# Reshaping a minibinder against an acyl-CoA-binding protein homolog

The target was an insect (Neoptera) homolog of acyl-CoA-binding protein, and the binder was a helical miniprotein of 92 residues. All structures and outcomes here were computed, and none was measured in an experiment.

Target sequence: MELVHHDRPAGTDSNDLSADTTDSVLSHAAMSLDQEFEQAAKDVKELASRPCDDELLELYALYKQATVGNCDIPRPGMLDFQGKAKWDHWHSKSELGLSRLDAMRQYVDKVQTLIATIGKKS

Starting binder: SGSGIEDMVDEMLNSPPMKRALRWFKRIERQFRRYRRELRRLRREGYITRAEERENLDRFIEKAKRRARRRFAKNRIIRAVVLSKLEQLGAQ

The predicted pose of the binder on its target:
């Protein structure tokens, strides 16, 4: 079936070109940080070997700061050492004042560094 | 969820090295409770003061922390978990 929406014809003027060029340039030239972040989150599963425990919790903390924002839940109780380890790392990023975008960038950069040093699965 | 990092962290926190470290802590905890009972008996019988009782308990915990730092030197996360549990034990 032919598309009835040929509303982007080559005959559009510079005004349309400006709007189309702007949309195209933003879509094409700027892989959004969100897209880089989503790709990094997938890539972490494809690392050739597991990062060390410190790196895992660092990535976790950045992931939580990026996806949820500041840690505003109470620290888990005495018996939940796993919850405390996770909370402490996430809370530390919040205490540093990392914005969600800063945390996304740091997450992406750290995963890319790990790909460069550890590699990806064949 | 779609986060592989959350799963990898949970797996690490339930790993055999972590379980071994928690078993080590449980042995220390049992030793501490026994020692605390003995010090309390000595205090009640007049051999040590309340201040000496506290001082000896604090020394036990500080020695345990030094042992934990040496024993778990290669894994900062395990070391931090064990040190936190020792701190809580000494605060009881």
């Amino acid at each position: 079936m032919e598309l009835v929406h040929h509303d982007r014809p080559a005959g559009t003027d510079s005004n349309d070109l400006s709007a189309d060029t702007t949309d195209s340039v933003l879509s094409h030239a700027a892989m959004s940080l969100d897209q880089e972040f989503e790709q990094a989150a997938k890539d972490v599963k494809e690392l050739a070997s597991r990062p060390c425990d410190d790196e895992l919790l660092e990535l976790y903390a950045l992931y939580k700061q990026a996806t949820v924002g500041n840690c505003d839940i109470p620290r888990p109780g005495m018996l939940d050492f796993q919850g405390k380890a996770k909370w402490d790392h996430w809370h530390s990023k919040s205490e540093l004042g990392l914005s969600r975008l800063d945390a996304m960038r740091q997450y992406v950069d750290k995963v890319q560094t790990l790909i460069a040093t550890i590699g990806k699965k064949s | 969820s779609g986060s592989g990092i959350e799963d990898m962290v949970d797996e690490m926190l339930n790993s055999p090295p972590m379980k071994r470290a928690l078993r080590w802590f449980k042995r220390i905890e049992r030793q501490f409770r026994r020692y605390r009972r003995e010090l309390r008996r000595l205090r009640r019988e007049g051999y040590i003061t309340r201040a000496e009782e506290r001082e000896n308990l604090d020394r036990f915990i500080e020695k345990a922390k030094r042992r934990a730092r040496r024993r778990f030197a290669k894994n900062r996360i395990i070391r931090a978990v064990v040190l936190s549990k020792l701190e809580q034990l000494g605060a009881q």

The site included a hydrophobic helical patch around target Leu56, Leu57 and Tyr60, bordered by Asp53, Asp54 and Lys64. A further stretch ran from the Arg75–Leu79 loop into a helix carrying Phe81, Lys84 and Lys86. Each variant was built on the best design so far, called the template, and compared with it.

## 1. G4E+M12F

Judged against the template, the G4E+M12F variant's predicted hold on the target was far looser. Binder Gly4 had grazed target Lys45, while Met12 had nestled against target Asp53, Leu56 and Leu57. A rigid ring may not fit where flexible methionine did, but the variant could not be placed reliably, leaving the cause uncertain.

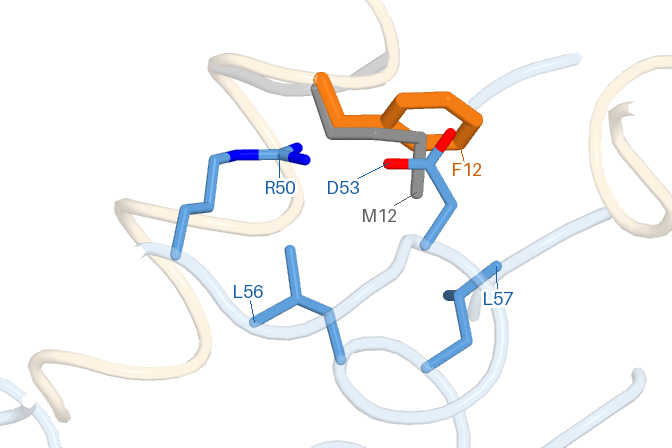
M12F beside target Arg50, Asp53, Leu56 and Leu57, with the old side chain gray, the new one orange and target residues blue. The close-ups each come from a single predicted structure, whose polar contacts are dashed; the text follows the consensus of the predictions, so the two can differ.

## 2. D10Q+I77T

With D10Q+I77T in place, the binder was predicted to underperform the template by a wide margin. Binder Asp10 had formed a salt bridge with target Lys86, and Ile77 had covered target Asp53, Asp54 and Leu57. No dependable complex emerged. Losing either the charge or the hydrophobic bulk could have been responsible.

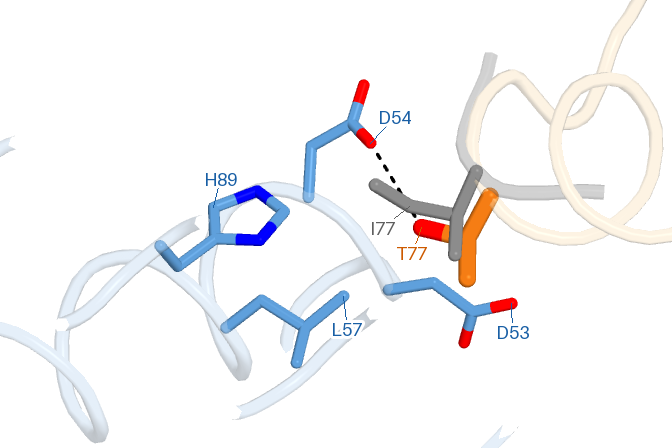
I77T with target Asp53, Asp54, Leu57 and His89.

## 3. E29L+E38R

The thing to know about E29L+E38R is that it greatly strengthened the predicted interaction. Neither glutamate had made steady contact; afterwards, binder Leu29 only brushed target Leu79, and Arg38 made no lasting contact. Elsewhere, binder Ala21, Leu22 and Phe25 gained contacts with target Phe81, Leu79 and Met78, respectively, while Asn14 and Asn75 lost hydrogen bonds. The pair may have helped the binder's second helix settle against this greasy surface. This variant became the template.

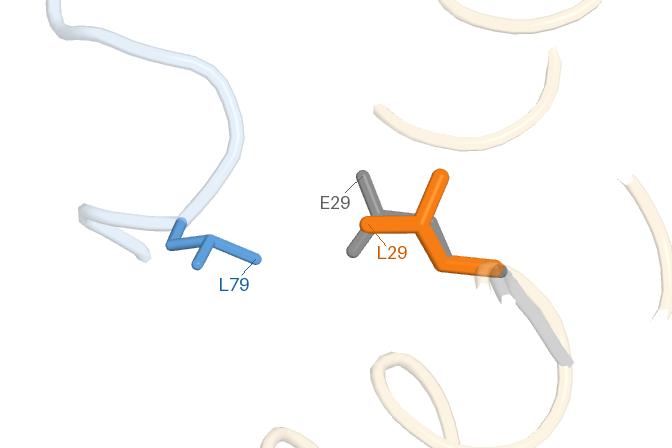
E29L near target Leu79, with the old binder laid onto the new pose.

## 4. L22M+V81L

With L22M+V81L, the binder's modelled hold loosened. Binder Leu22 had touched target Leu79 and Phe81; methionine kept Phe81 but traded Leu79 for Gln82. Binder Leu81 met target Phe81, Lys84 and Ala85, just as valine had. Binder Phe25 also left Leu79, so poorer coverage of that leucine may have contributed.

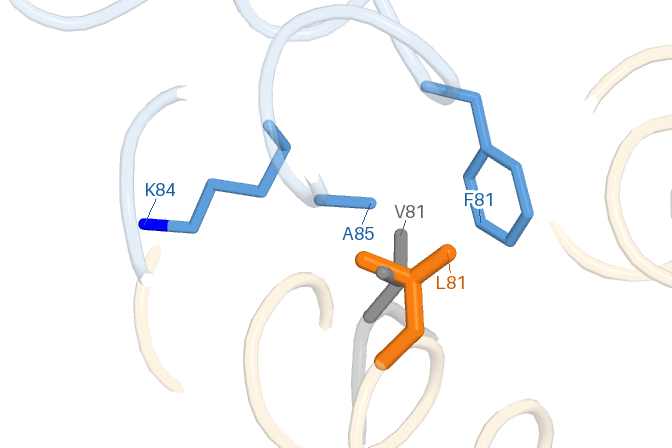
V81L with target Phe81, Lys84 and Ala85.

## 5. R33Y+K85S

The R33Y+K85S edits greatly enhanced predicted affinity. Binder Tyr33 skimmed target Met78, where arginine had made no steady contact. Binder Lys85 had hydrogen-bonded to the target backbone at Pro76 and Gly77 and lain against Met78, Phe81 and Lys84; serine instead touched Met78 and bonded to its backbone.

Binder Leu29 now reached Met78, Val82 met Phe81, and Gln88 bonded to the Pro76 backbone. Removing a long cation beside target Lys84 may have allowed a closer fit, although neither edit was tested alone. Both were carried into the new template.

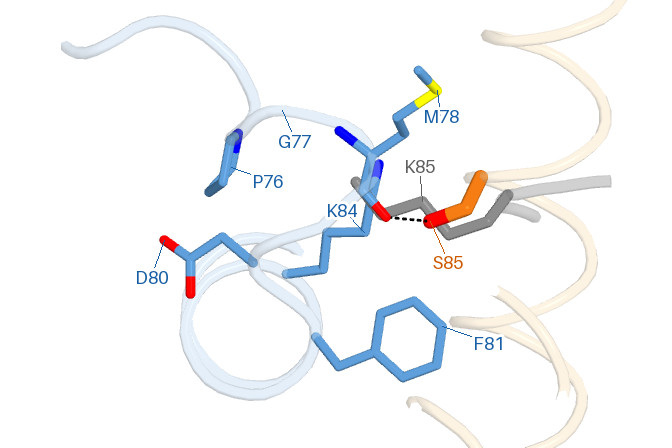
K85S with target Pro76, Gly77, Met78, Asp80, Phe81 and Lys84.

## 6. V81L+S85A

Against this template, the V81L+S85A variant's computed hold was looser. Binder Leu81 again kept valine's partners. Binder Ala85 touched target Met78 and Phe81 but lacked serine's hydrogen bond, and binder Gln88 lost its bonds to the loop backbone. Either the larger leucine or the missing hydroxyl could have unsettled this region.

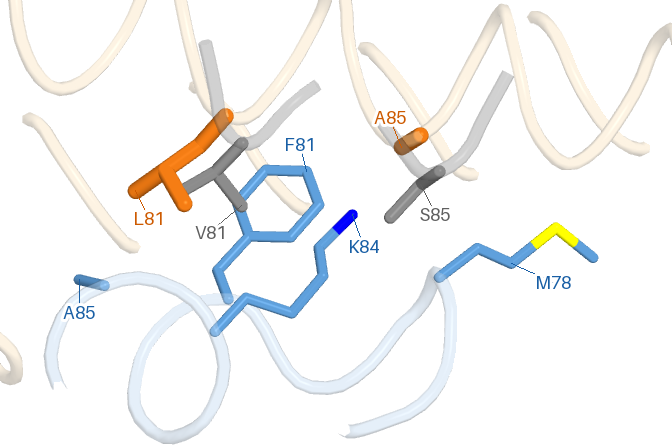
V81L and S85A with target Met78, Phe81, Lys84 and Ala85.

## 7. L13Q+I77M

Carrying L13Q+I77M, the binder fell far below the template in the predictions. Binder Leu13 had spanned target Gln82, Ala85 and Lys86, whereas glutamine kept only Gln82, adding a backbone hydrogen bond. At binder position 77, methionine retained target Leu57 but exchanged Asp53 and Asp54 for Ala85. The new bond apparently could not replace well-fitted hydrophobic side chains.

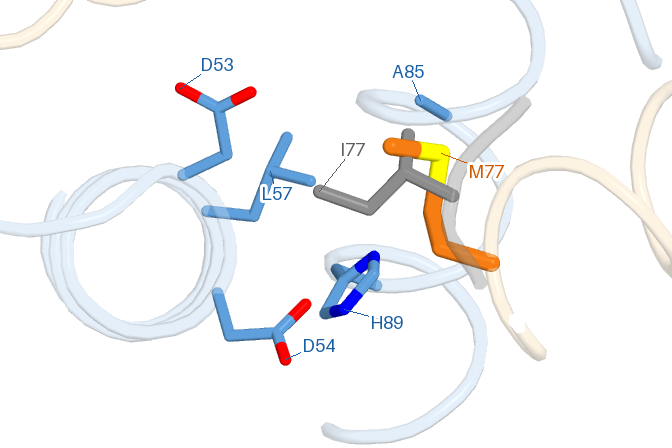
I77M with target Asp53, Asp54, Leu57, Ala85 and His89.

## 8. M12V+F25E

M12V+F25E sharply weakened the predicted interaction. Binder Met12 had reached target Arg50, Asp53, Leu56 and Leu57, but the shorter valine reached only Asp53. Replacing binder Phe25 with glutamate gave up target Met78 and Leu79, kept Phe81 and added a salt bridge to Lys84. Both edits uncovered hydrophobic surface, which probably outweighed the new charge pair.

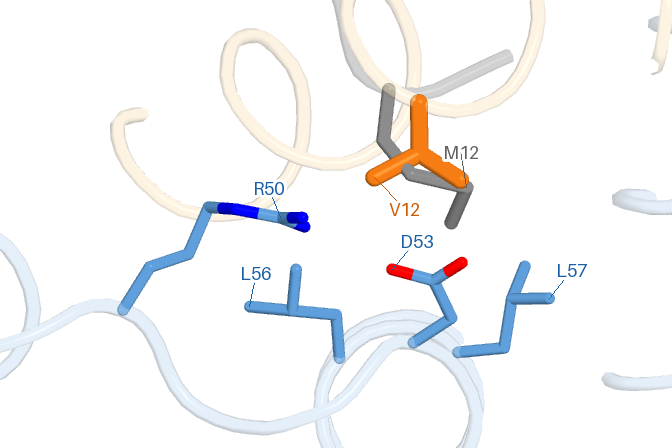
M12V with target Arg50, Asp53, Leu56 and Leu57.

## 9. V9I+D10S

With V9I+D10S, the expected hold on the target slackened. Binder Ile9 added target Leu57 to valine's contacts with Leu56, Tyr60 and Lys86. Binder Ser10 lost aspartate's salt bridge to target Lys86, and the bridge from binder Glu6 to target Lys64 also disappeared. The lost charge pairs offered a plausible explanation, though crowding by isoleucine remained possible.

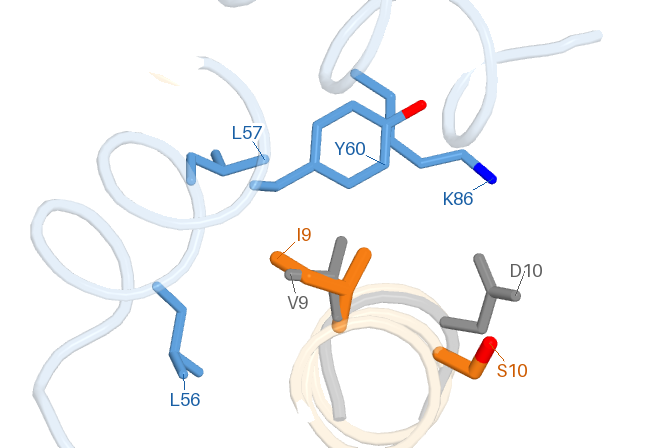
V9I and D10S with target Leu56, Leu57, Tyr60 and Lys86.

## 10. I5V+L29V

The I5V+L29V edits were roughly neutral for predicted affinity. Shortening binder Ile5 released target Val44 and Leu56 but preserved Leu59, Tyr60 and Tyr63. Binder Val29 still met target Met78, as leucine had. Both positions seemed to tolerate a smaller hydrophobic residue, and the template stayed unchanged.

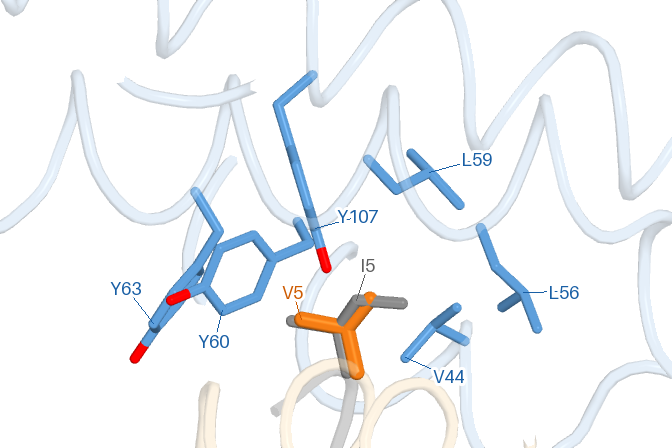
I5V with target Val44, Leu56, Leu59, Tyr60, Tyr63 and Tyr107.

## 11. R76Y+S85A

Relative to the template, the R76Y+S85A variant's modelled hold was neither firmer nor looser. Binder Tyr76 lay against target Asp54 and hydrogen-bonded to it, replacing arginine's salt bridge. Binder Ala85 again exchanged serine's bond to the target Met78 backbone for contact with Phe81. Unless the edits offset each other, that hydroxyl was dispensable, pointing to V81L as the likelier burden in variant 6.

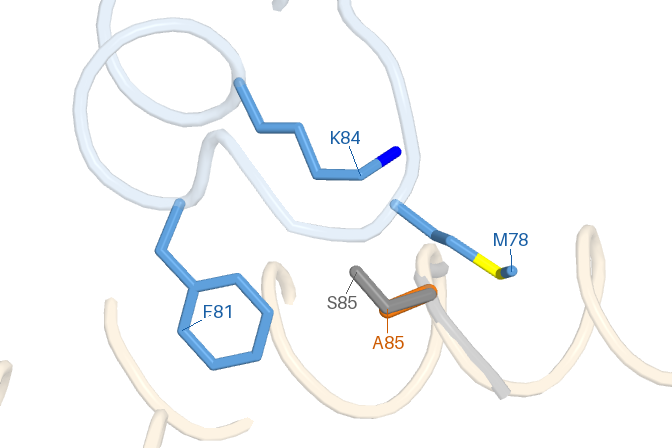
S85A with target Met78, Phe81 and Lys84.

## 12. A21L+V81D

With A21L+V81D in place, the binder was predicted to trail the template badly. Binder Leu21 touched target Phe81, as alanine had. Binder Asp81 gained a salt bridge to target Lys84 but lost Ala85, while binder Leu22 and Lys26 left target Leu79. Extra bulk and a carboxylate beside the Phe81 ring may each have disturbed the fit.

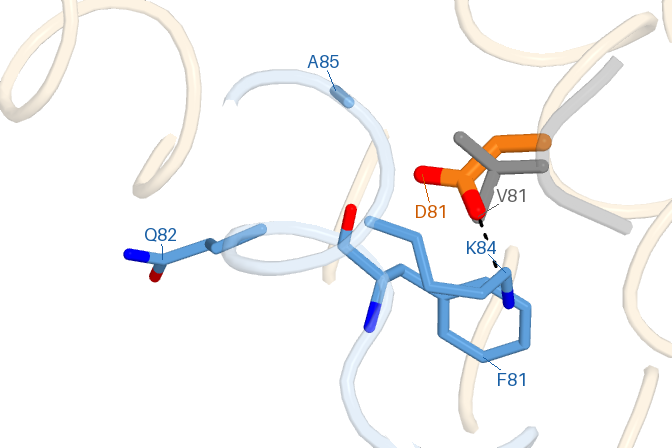
V81D with target Phe81, Gln82, Lys84 and Ala85.

## 13. Q88E+L89F

Q88E+L89F left the predicted interaction essentially alone. Binder Gln88 had hydrogen-bonded to target Lys84 and the backbone of Pro76 and Met78; glutamate instead formed salt bridges with Arg75 and Lys84. Binder Phe89 kept leucine's contact with target Met78, though Leu29 lost its own. One set of polar contacts seemed to stand in for another.

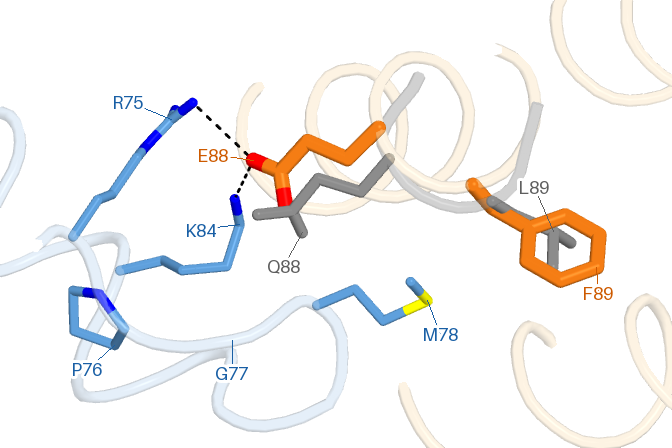
Q88E and L89F with target Arg75, Pro76, Gly77, Met78 and Lys84.

## 14. M18W+V81L

With M18W+V81L, the computed hold loosened. Binder Met18 had touched target Phe81, whereas tryptophan met Ala85 and hydrogen-bonded to Asp53. Binder Leu81 also lost Phe81, and Gln88 lost its bonds to the target loop's backbone. Every variant containing V81L had now fallen short, suggesting that valine fitted better, although the edit never appeared alone.

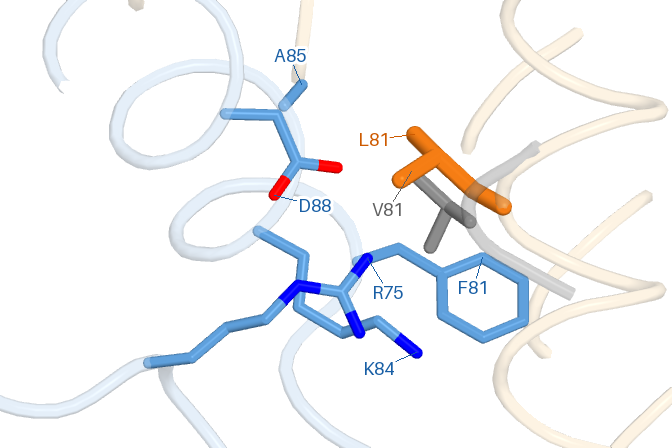
V81L with target Arg75, Phe81, Lys84, Ala85 and Asp88.

## 15. E6D+L29I

The E6D+L29I edits reduced predicted affinity. Binder Glu6 had lain along target Tyr60 and Tyr63 and formed a salt bridge with Lys64; the shorter aspartate kept only Tyr60. Binder Ile29 merely grazed target Met78 and Leu79. Since valine had been tolerated at position 29, the shortened reach at position 6 seemed the likelier cause.

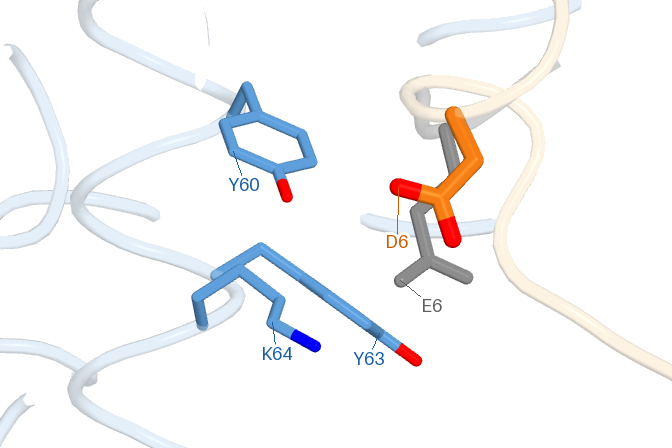
E6D with target Tyr60, Tyr63 and Lys64.

## 16. I5V+A21W

Compared with the template, the I5V+A21W variant's predicted hold was much looser. Binder Val5 made the same contacts as in variant 10, where it had been tolerated. Binder Trp21 touched target Phe81, as alanine had, but binder Met18 lost that ring and Lys26 lost target Leu79. The bulky tryptophan probably displaced its neighbours.

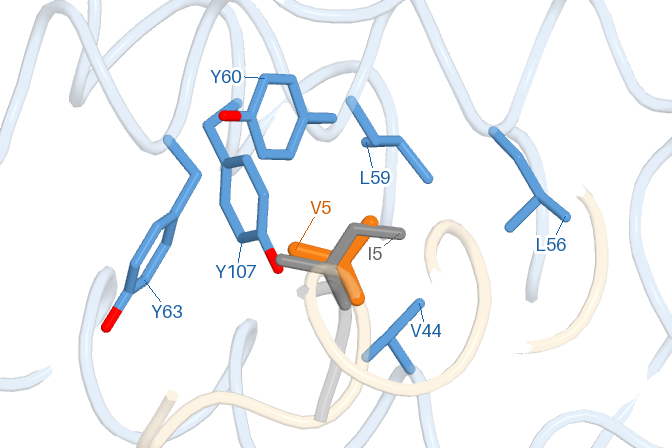
I5V with target Val44, Leu56, Leu59, Tyr60, Tyr63 and Tyr107.

## 17. E11W+Y33Q

With E11W+Y33Q in place, the binder roughly matched the template in the predictions. Binder Trp11 rested against target Arg50, which glutamate had only skimmed. Binder Gln33 lost tyrosine's faint touch on target Met78, and Leu29 lost that contact too. Both edited positions appeared peripheral, hinting that K85S had mattered more in variant 5.

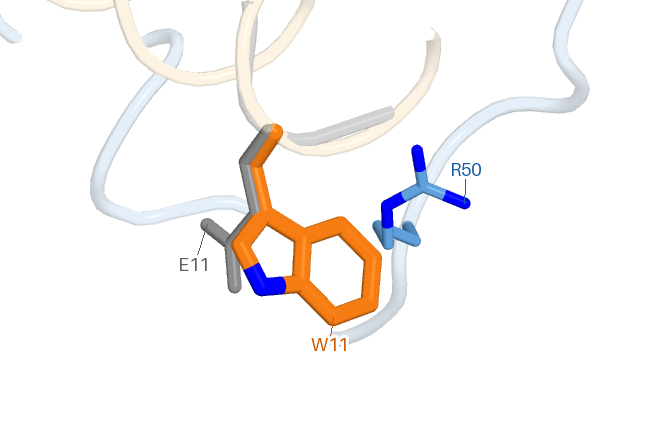
E11W with target Arg50.

## The final design

The best design was variant 5, carrying E29L+R33Y+E38R+K85S. Its modelled interface was confident, and it was predicted to bind far better than the starting design.

Final binder: SGSGIEDMVDEMLNSPPMKRALRWFKRILRQFYRYRRRLRRLRREGYITRAEERENLDRFIEKAKRRARRRFAKNRIIRAVVLSSLEQLGAQ

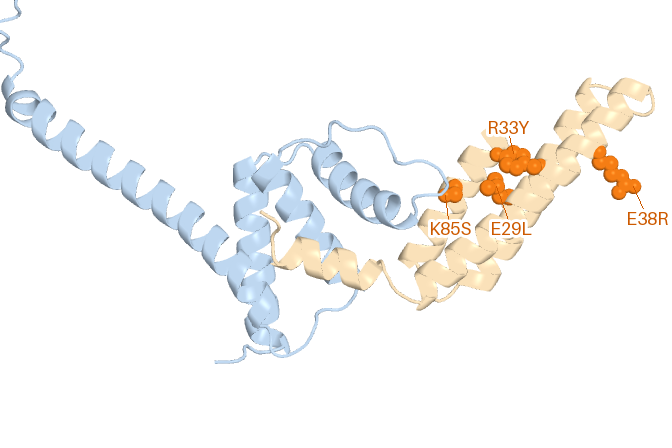
The whole final complex, with the target pale blue, the binder pale orange and side chains that differ from the start as orange spheres.

## What this target wants

Because edits came in pairs, preferences at single positions remained inferences. On the helical patch around target Leu56, Leu57 and Tyr60, the predictions favored hydrophobic binder residues at positions 5, 9, 12 and 77, particularly Met12 and Ile77, with Leu13 covering target Ala85 nearby. At the edges, they favored binder Glu6 and Asp10, acids placed to reach target Lys64 and Lys86.

Around target Met78, Leu79 and Phe81, the predictions favored a close hydrophobic fit from binder Met18, Leu22, Phe25 and Leu29, with compact Ala21 and Val81 and a small serine or alanine at position 85. Binder positions 11, 33, 76, 88 and 89 tolerated the alternatives tried.

The predictions disfavored enlarging binder positions 21 and 81, shortening Glu6 or neutralizing Asp10. They also disfavored polar replacements within the hydrophobic contacts, even when these brought a new hydrogen bond or salt bridge.